The starting design is a 63-residue minibinder that lays two helices against a largely helical, hydrophobic face of its target, an HTH iclR-type domain-containing protein from Pseudomonadota.

Target sequence: MLEFEPTISQRRRFGLFLLSAYRELRNVYPGGFESFLVATCAAMGNRHTGKPVNVSSIAAMTGIPRPTVIRKLHLLEEIGLASRSETRHGTMVSMSAESWDHVRPHVARLLELETELHTVSEN

Starting design: MDYILEVAKIAYFLGQFLLNASDALYKKNGKPTKESKKIRKLGERLIEYAFFLMEEYEKKIHN

Folding the sequences together gives this model.
């Protein structure tokens, strides 16, 4: 049985990393950080099931109201990062494979921050 | 409501974002890179942290 119990210092380092990630990611997608959460949730579901993800599920998982989720998806669609379709299961969302080239430099910057988190986690 | 769950949620979604990115970069190139392996490890650590926080919350509300 593995135990993971971060120290107070490690919790502070995790918090600083999360704040830095917010600053890096808030402008990656049109529509700000809420668009990041929507896109991440959709991509997570796409990856897990291999299928499009229901908009209502995205709203439930993120805590973002459904009308706001729809607005963010419109912004993502306008630049080709997502697509929507209407089905008997509702409005469904897929993130494009090409959307990852869009975020690649930002992921690289988050990797640079990893050294601080990794060092704190090993203590 | 405690902020523990909010921090756990953010850590969870950021972790999942990094896992998604690792998989997408790997599948596009066909091979894992040093960077994609580091990104996956970071994502996994963040998800572990999110689960740790969720467990701490459950202990806190458990009688």
């Amino acid at each position: 049985m593995l135990e993971f119990e971060p120290t107070i210092s490690q919790r502070r380092r995790f918090g600083l990393f999360l704040l830095s990630a917010y600053r890096e990611l808030r402008n990656v997608y049109p529509g700000g950080f809420e668009s990041f959460l929507v896109a991440t949730c959709a991509a997570m579901g796409n990856r897990h099931t291999g299928k499009p993800v229901n908009v209502s599920s995205i709203a439930a998982m993120t805590g973002i109201p459904r009308p706001t989720v729809i607005r963010k998806l419109h912004l993502l669609e306008e630049i080709g990062l997502a697509s929507r379709s209407e089905t008997r299961h509702g409005t469904m969302v897929s993130m494009s494979a090409e959307s990852w080239d869009h975020v690649r430099p930002h992921v690289a910057r988050l990797l640079e921050l990893e050294t601080e988190l990794h060092t704190v986690s090993e203590n | 409501m405690d902020y523990i769950l909010e921090v756990a949620k953010i850590a969870y979604f950021l972790g999942q974002f990094l896992l998604n990115a690792s998989d997408a970069l790997y599948k596009k190139n066909g091979k894992p890179t040093k960077e994609s392996k580091k990104i996956r490890k970071l994502g996994e650590r963040l998800i572990e942290y999110a689960f740790f926080l969720m467990e701490e919350y459950e202990k806190k509300i458990h009688n």

On the binder's first helix, F13 rests against target L37, C41, M61 and T62, while F17 sits among target L25, F36, W100, V103 and V107. Nearby, the binder's Q16, N20 and D23 make polar contacts with target R47. The second helix runs from target L111 past F17 and F14 to the loop carrying F4 and P6.

All structures and binding effects here are computed estimates that would need confirming by experiment. Each step mutates the parent sequence, meaning the best design so far.

## Step 1: F17S/L42Y

After F17S/L42Y, the predicted affinity for the target is far lower, and no reliable complex emerges. Serine removes the binder's F17 ring from its hydrophobic pocket, while tyrosine adds bulk where L42 meets target F17, E114 and L117. Either could be responsible.

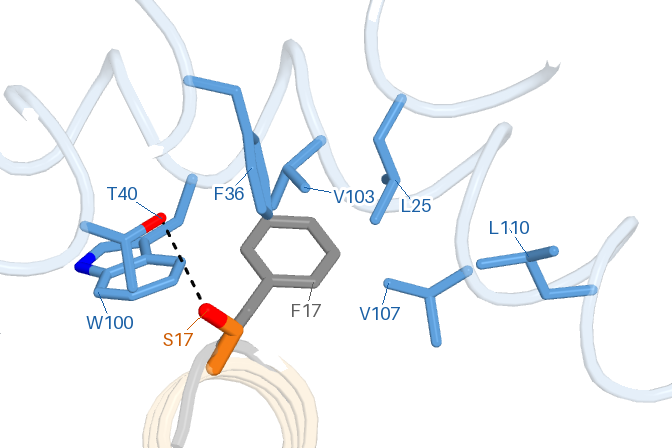
F17S near target L25, F36, W100 and V107, with the old side chain gray, the new one orange and target residues blue. Dashes in these pictures mark polar contacts in a single prediction; the text follows the consensus of the predictions, so the two can differ.

## Step 2: F17L

According to the prediction, the F17L variant binds far worse than the parent sequence. Its position on the target becomes uncertain. Leucine is still hydrophobic, so the pocket lined by target F36, V103 and V107 seems to need the size or flat shape of phenylalanine too.

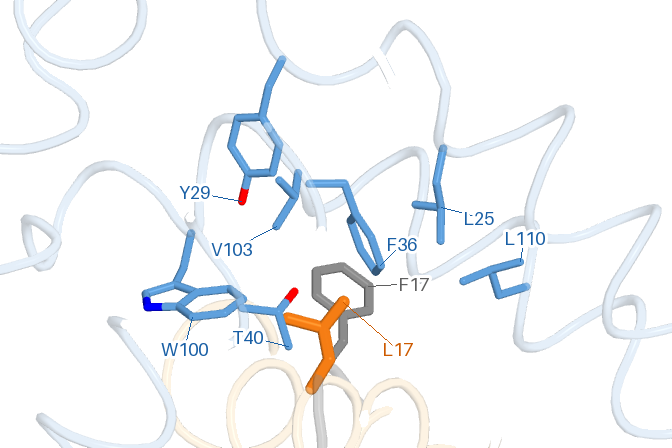
F17L, overlaid on the parent's pose, near target L25, F36, W100 and V103.

## Step 3: I39F

I39F, in the binder's second helix, strongly disfavors predicted binding. The original isoleucine lies against target V107 and L111, and the variant has no dependable placement. A rigid ring may not fit where a compact, branched side chain does.

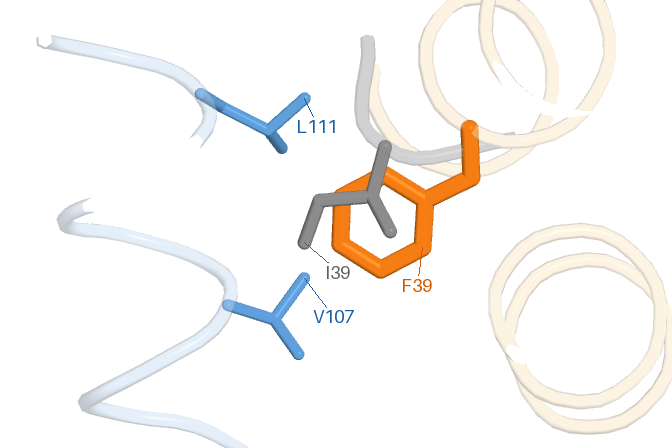
I39F beside target V107 and L111.

## Step 4: F13Q

After F13Q, the computed affinity is lower. Glutamine still touches target L37 and adds a hydrogen bond to the backbone of T62, but gives up the ring's packing on C41, M61 and T62. Contacts with target A21, L25 and the T40 backbone also disappear. The new bond apparently cannot repay those losses.

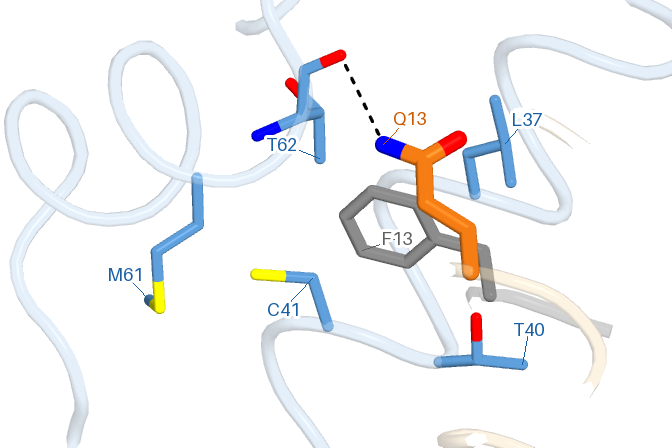
F13Q among target L37, C41, M61 and T62.

## Step 5: V7E/F13Y

The V7E/F13Y variant is predicted to bind far worse than the parent sequence, with no trustworthy pose. The binder's V7 only grazes target L18, but glutamate brings charge toward that nonpolar surface. Tyrosine adds a hydroxyl to the ring near target M61. This step cannot separate the effects.

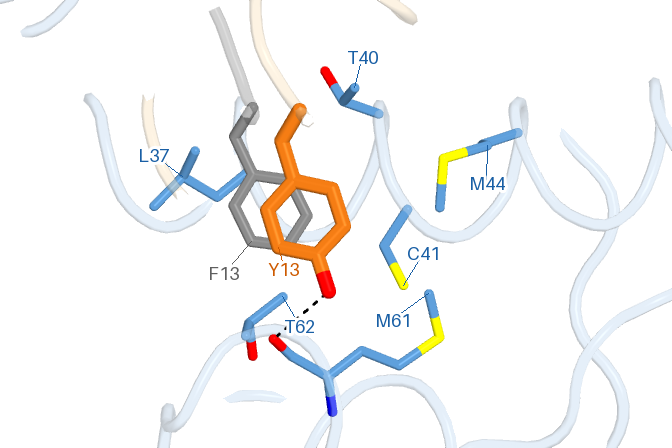
F13Y near target L37, C41, M61 and T62.

## Step 6: F17L/K41E

F17L/K41E heavily disfavors binding in the model, and the binder finds no clear placement. K41E reverses a charge that hardly reaches target H118. Since F17L alone already causes a large drop, we learn little about the glutamate.

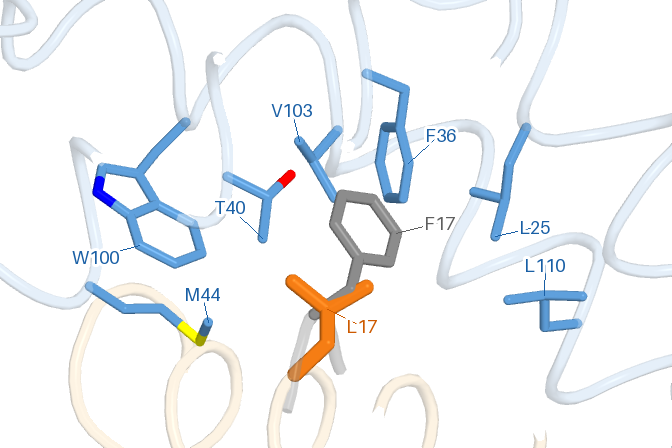
F17L near target L25, F36, W100 and V103.

## Step 7: F13H/A24Y

After F13H/A24Y, the expected affinity is much lower, and the modelled complex is unreliable. Histidine offers target L37 and M61 a smaller, more polar ring. Tyrosine puts a large side chain where the binder's A24 lies against target W100. Weaker packing, crowding or both could explain the result.

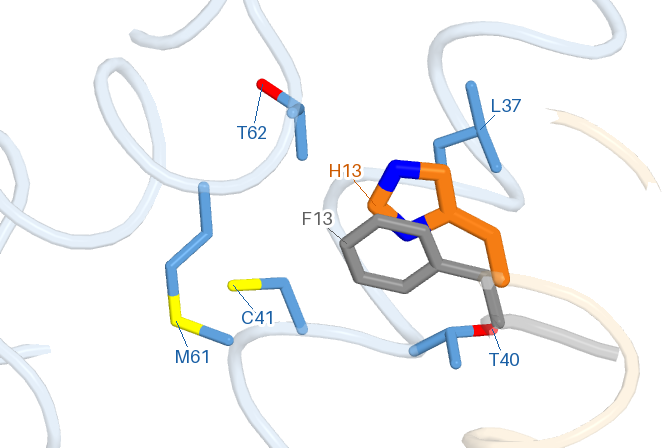
F13H among target L37, C41, M61 and T62.

## Step 8: A11K

According to the prediction, the A11K variant binds far worse than the parent sequence and lacks a convincing pose. The binder's alanine only brushes target L18, so there is little contact to lose. More likely, a long, charged lysine is hard to accommodate beside that leucine.

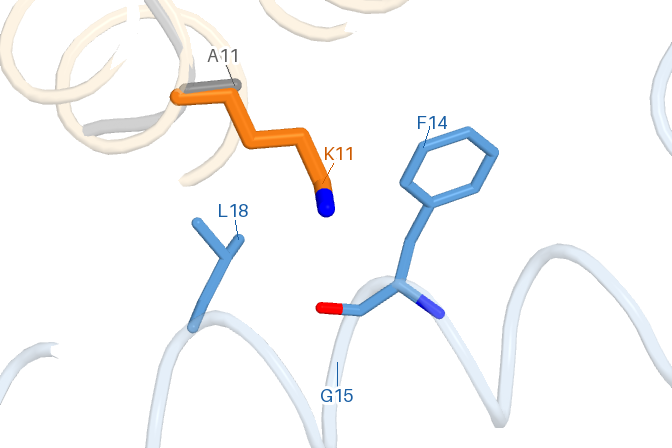
A11K, overlaid on the parent's pose, near target F14, G15 and L18.

## Step 9: I10L/F13Y

I10L/F13Y, in the binder's first helix, favors predicted binding. Where isoleucine only skims target L18, leucine packs against both L18 and F33. Tyrosine keeps target L37 and T62, trades packing on C41 and M61 for T40, and hydrogen-bonds to the M61 backbone.

Unlike glutamine in step 4, it seems to add a polar bond while retaining a ring's bulk. Neither mutation can take sole credit, but the result casts suspicion on V7E in step 5. This pair enters the parent sequence.

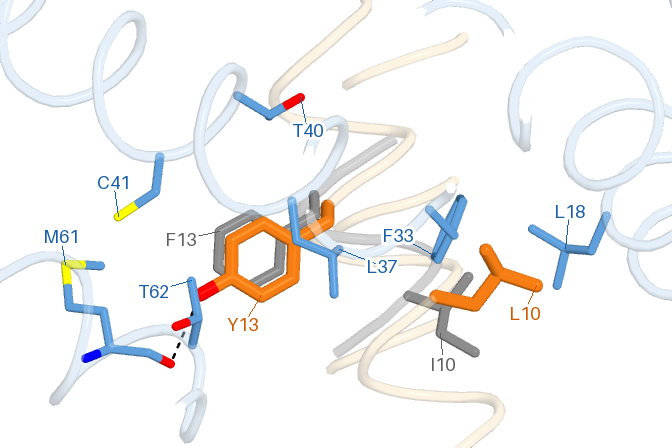
F13Y and I10L with target L18, F33, L37, M61 and T62.

## Step 10: F17Y/L18F

After F17Y/L18F, the predicted affinity is far lower. The binder's Y17 hydrogen-bonds to target Y29 and packs on F36, T40 and V103, but lets go of L25 and V107. Its F18 settles on target V107 and L110, the latter only grazed by leucine.

Elsewhere, the binder gains contacts with target C41, L25 and R47, while its N20 leaves target W100 and its L25 leaves target R104. The hydroxyl may pull the ring out of its best position, though these mixed changes do not settle the cause.

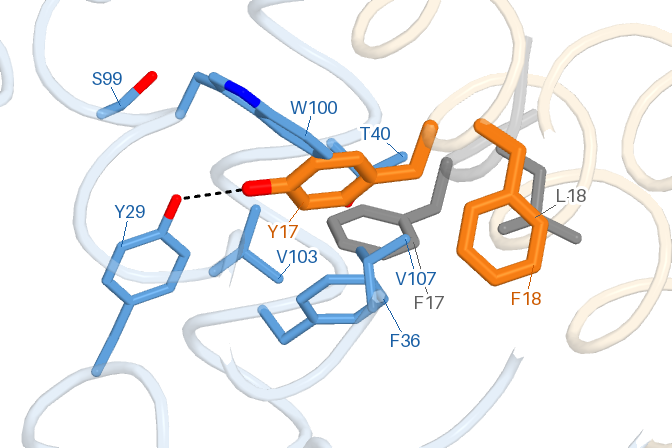
F17Y and L18F with target Y29, F36, T40, V103 and V107.

## Step 11: L14W/Y26M

The model has the L14W/Y26M variant binding much worse than the parent sequence, with no credible pose. Tryptophan may be too large where the binder's L14 meets target F17 and A21. Methionine also removes the Y26 ring, which in the current parent rests on target V107.

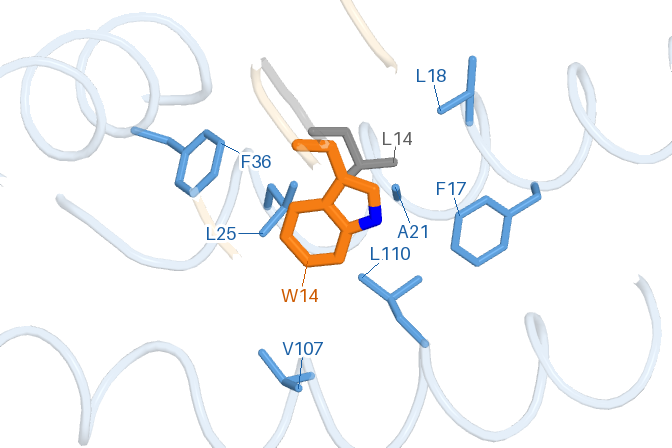
L14W near target F17, L18, A21 and F36.

## Step 12: F17M

F17M, within the binder's interface, strongly disfavors computed binding and leaves the pose unresolved. Methionine is hydrophobic and flexible, yet apparently cannot replace the ring against target L25, F36, V103 and V107. As with leucine, shape seems to matter.

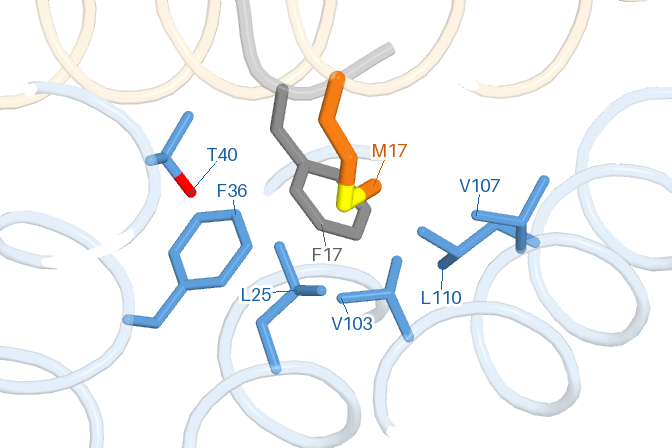
F17M among target L25, F36, V103 and V107.

## Step 13: L19R/A21M

After L19R/A21M, the modelled affinity falls sharply, and the binder cannot be placed reliably. Arginine introduces a like charge near target R47, which the binder's L19 just reaches. Methionine needs more room than the binder's A21 occupies against target W100 and V107. Repulsion and crowding are both plausible.

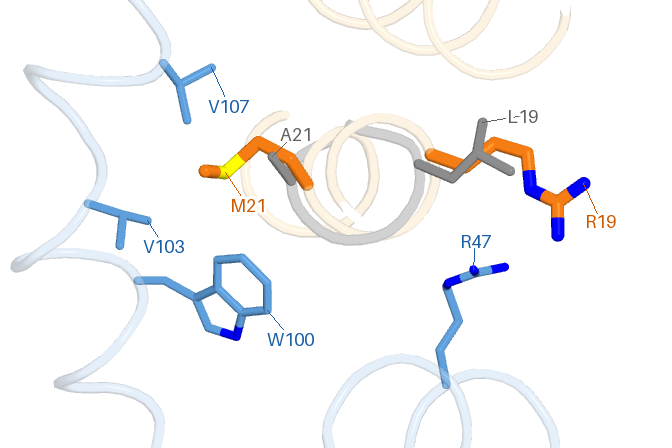
A21M and L19R, overlaid on the parent's pose, near target R47, W100 and V107.

## Step 14: L14F/N20Q

According to the prediction, the L14F/N20Q variant binds about as well as the parent sequence. The binder's F14 leaves target F17 but keeps A21 and spreads onto L18, Y22, L25, F33 and F36. Its Q20 packs on target A43, M44 and W100 but loses asparagine's hydrogen bonds to R47 and the T40 backbone.

The binder's F17 also regains target W100, while its R40 comes close to the like-charged target R47. Gains and losses may cancel, and the parent stays unchanged.

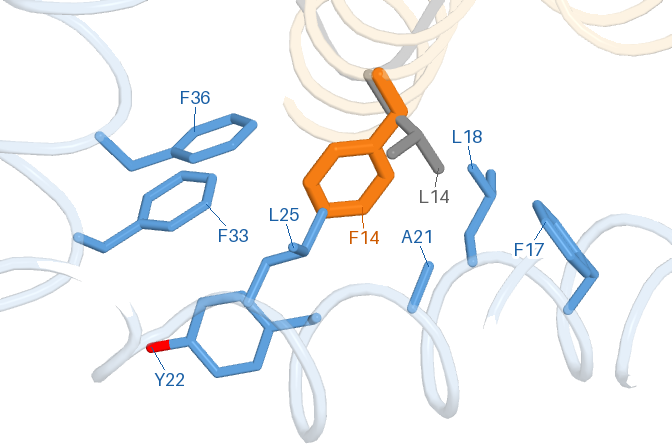
L14F among target L18, A21, Y22, L25, F33 and F36.

## Step 15: L18F

L18F on its own favors predicted binding and is carried forward. Leucine scarcely reaches target L110, whereas phenylalanine packs on both L110 and target F17, probably filling spare hydrophobic space. The binder's L19 also settles against target R47, although its Y13 loses target T40 and its D23 loses the salt bridge to R47. This result points to F17Y as the problem in step 10.

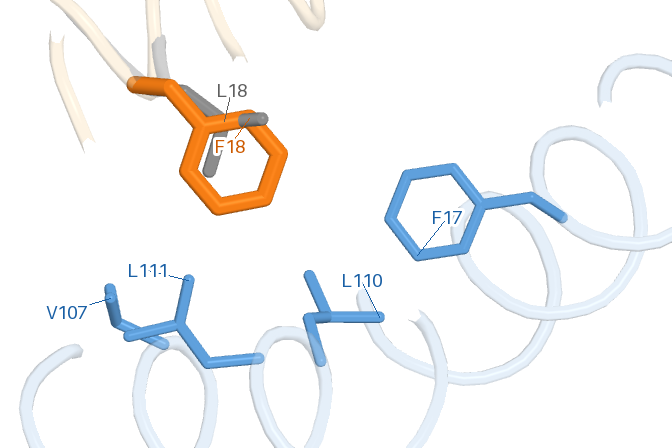
L18F with target F17, V107, L110 and L111.

## Step 16: F17Y/R45E

After F17Y/R45E, the computed affinity is far lower, with no well-defined complex. Tyrosine again brings a hydroxyl into the pocket around target F36 and V103, making it the likelier cause. Reversing the charge of the binder's R45, which lightly touches target F14, may contribute.

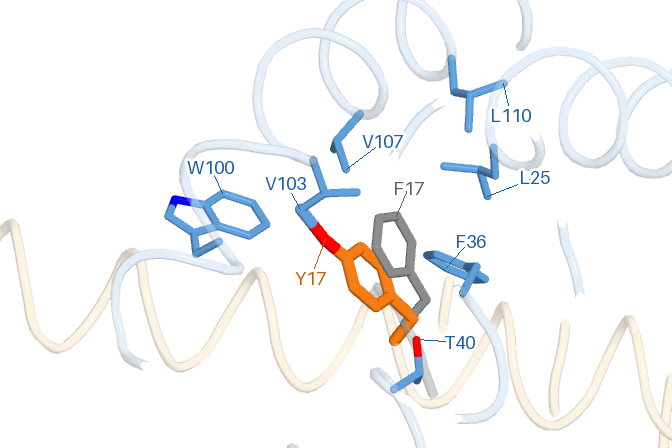
F17Y among target L25, F36, V103 and V107.

## Step 17: A11S/Y12W

The A11S/Y12W variant is predicted to bind better than the parent sequence, and both mutations are kept. Serine preserves the contact that alanine now makes with target L18, probably because it is small, unlike lysine. Tryptophan packs on target M44 and M61, which the parent's tyrosine only skims, and the binder's R45 closes onto target F14. The broader ring is a plausible source of the gain, though neither mutation is tested alone.

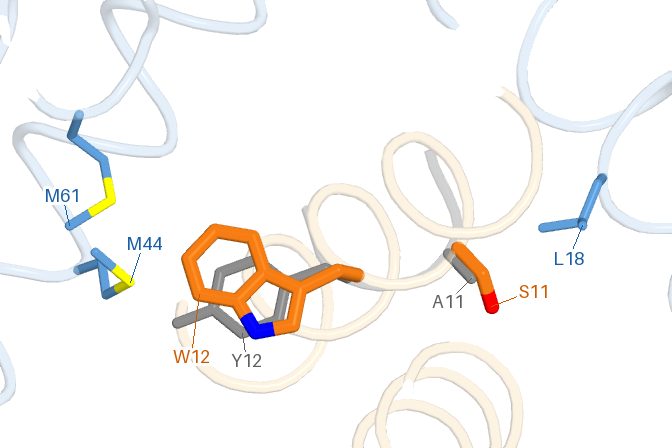
Y12W and A11S with target L18, M44 and M61.

## What the target wants

The best design carries I10L/A11S/Y12W/F13Y/L18F. It has a confidently modelled interface and is predicted to bind far better than the start.

Final design: MDYILEVAKLSWYLGQFFLNASDALYKKNGKPTKESKKIRKLGERLIEYAFFLMEEYEKKIHN

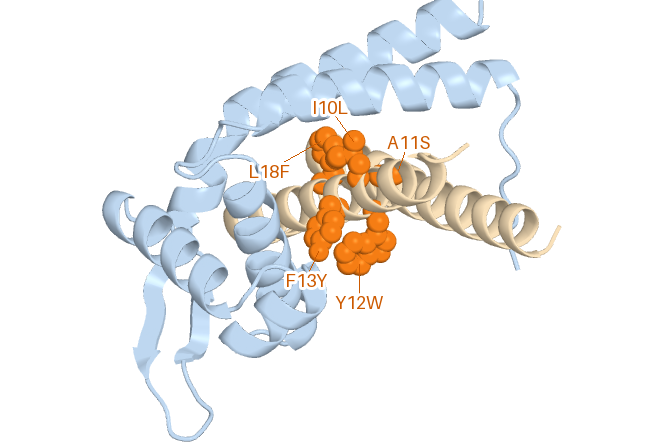
The final complex, with the target pale blue, the binder pale orange and side chains that differ from the start as orange spheres.

Above all, the predictions favor phenylalanine at binder position 17, set among target L25, F36, V103 and V107. Every variant replacing it fares far worse. They also favor phenylalanine at binder position 18, against target F17, V107 and L110. Two more sets of side chains do well as pairs: the binder's L10 and Y13, reaching target L18, F33, L37 and the M61 backbone, and its small S11 with a broad W12 over target M44 and M61.

Around this hydrophobic core, the favored design keeps Q16 and N20 hydrogen-bonded to target R47. Its second helix places I39 on target V107, R45 in a salt bridge with target E114, and L42, L46, Y49 and F52 along the surface from target F17 to the N-terminal loop.

The clearest mutations to avoid, besides those at binder position 17, are lysine at 11, glutamine at 13 and phenylalanine at 39. Negative charge at binder position 7, positive charge at 19, tryptophan at 14 and bulk at 21 or 24 are also suspect, though each appears only alongside another mutation. Overall, the predictions favor extending hydrophobic packing where there is room while keeping close-fitting side chains as they are.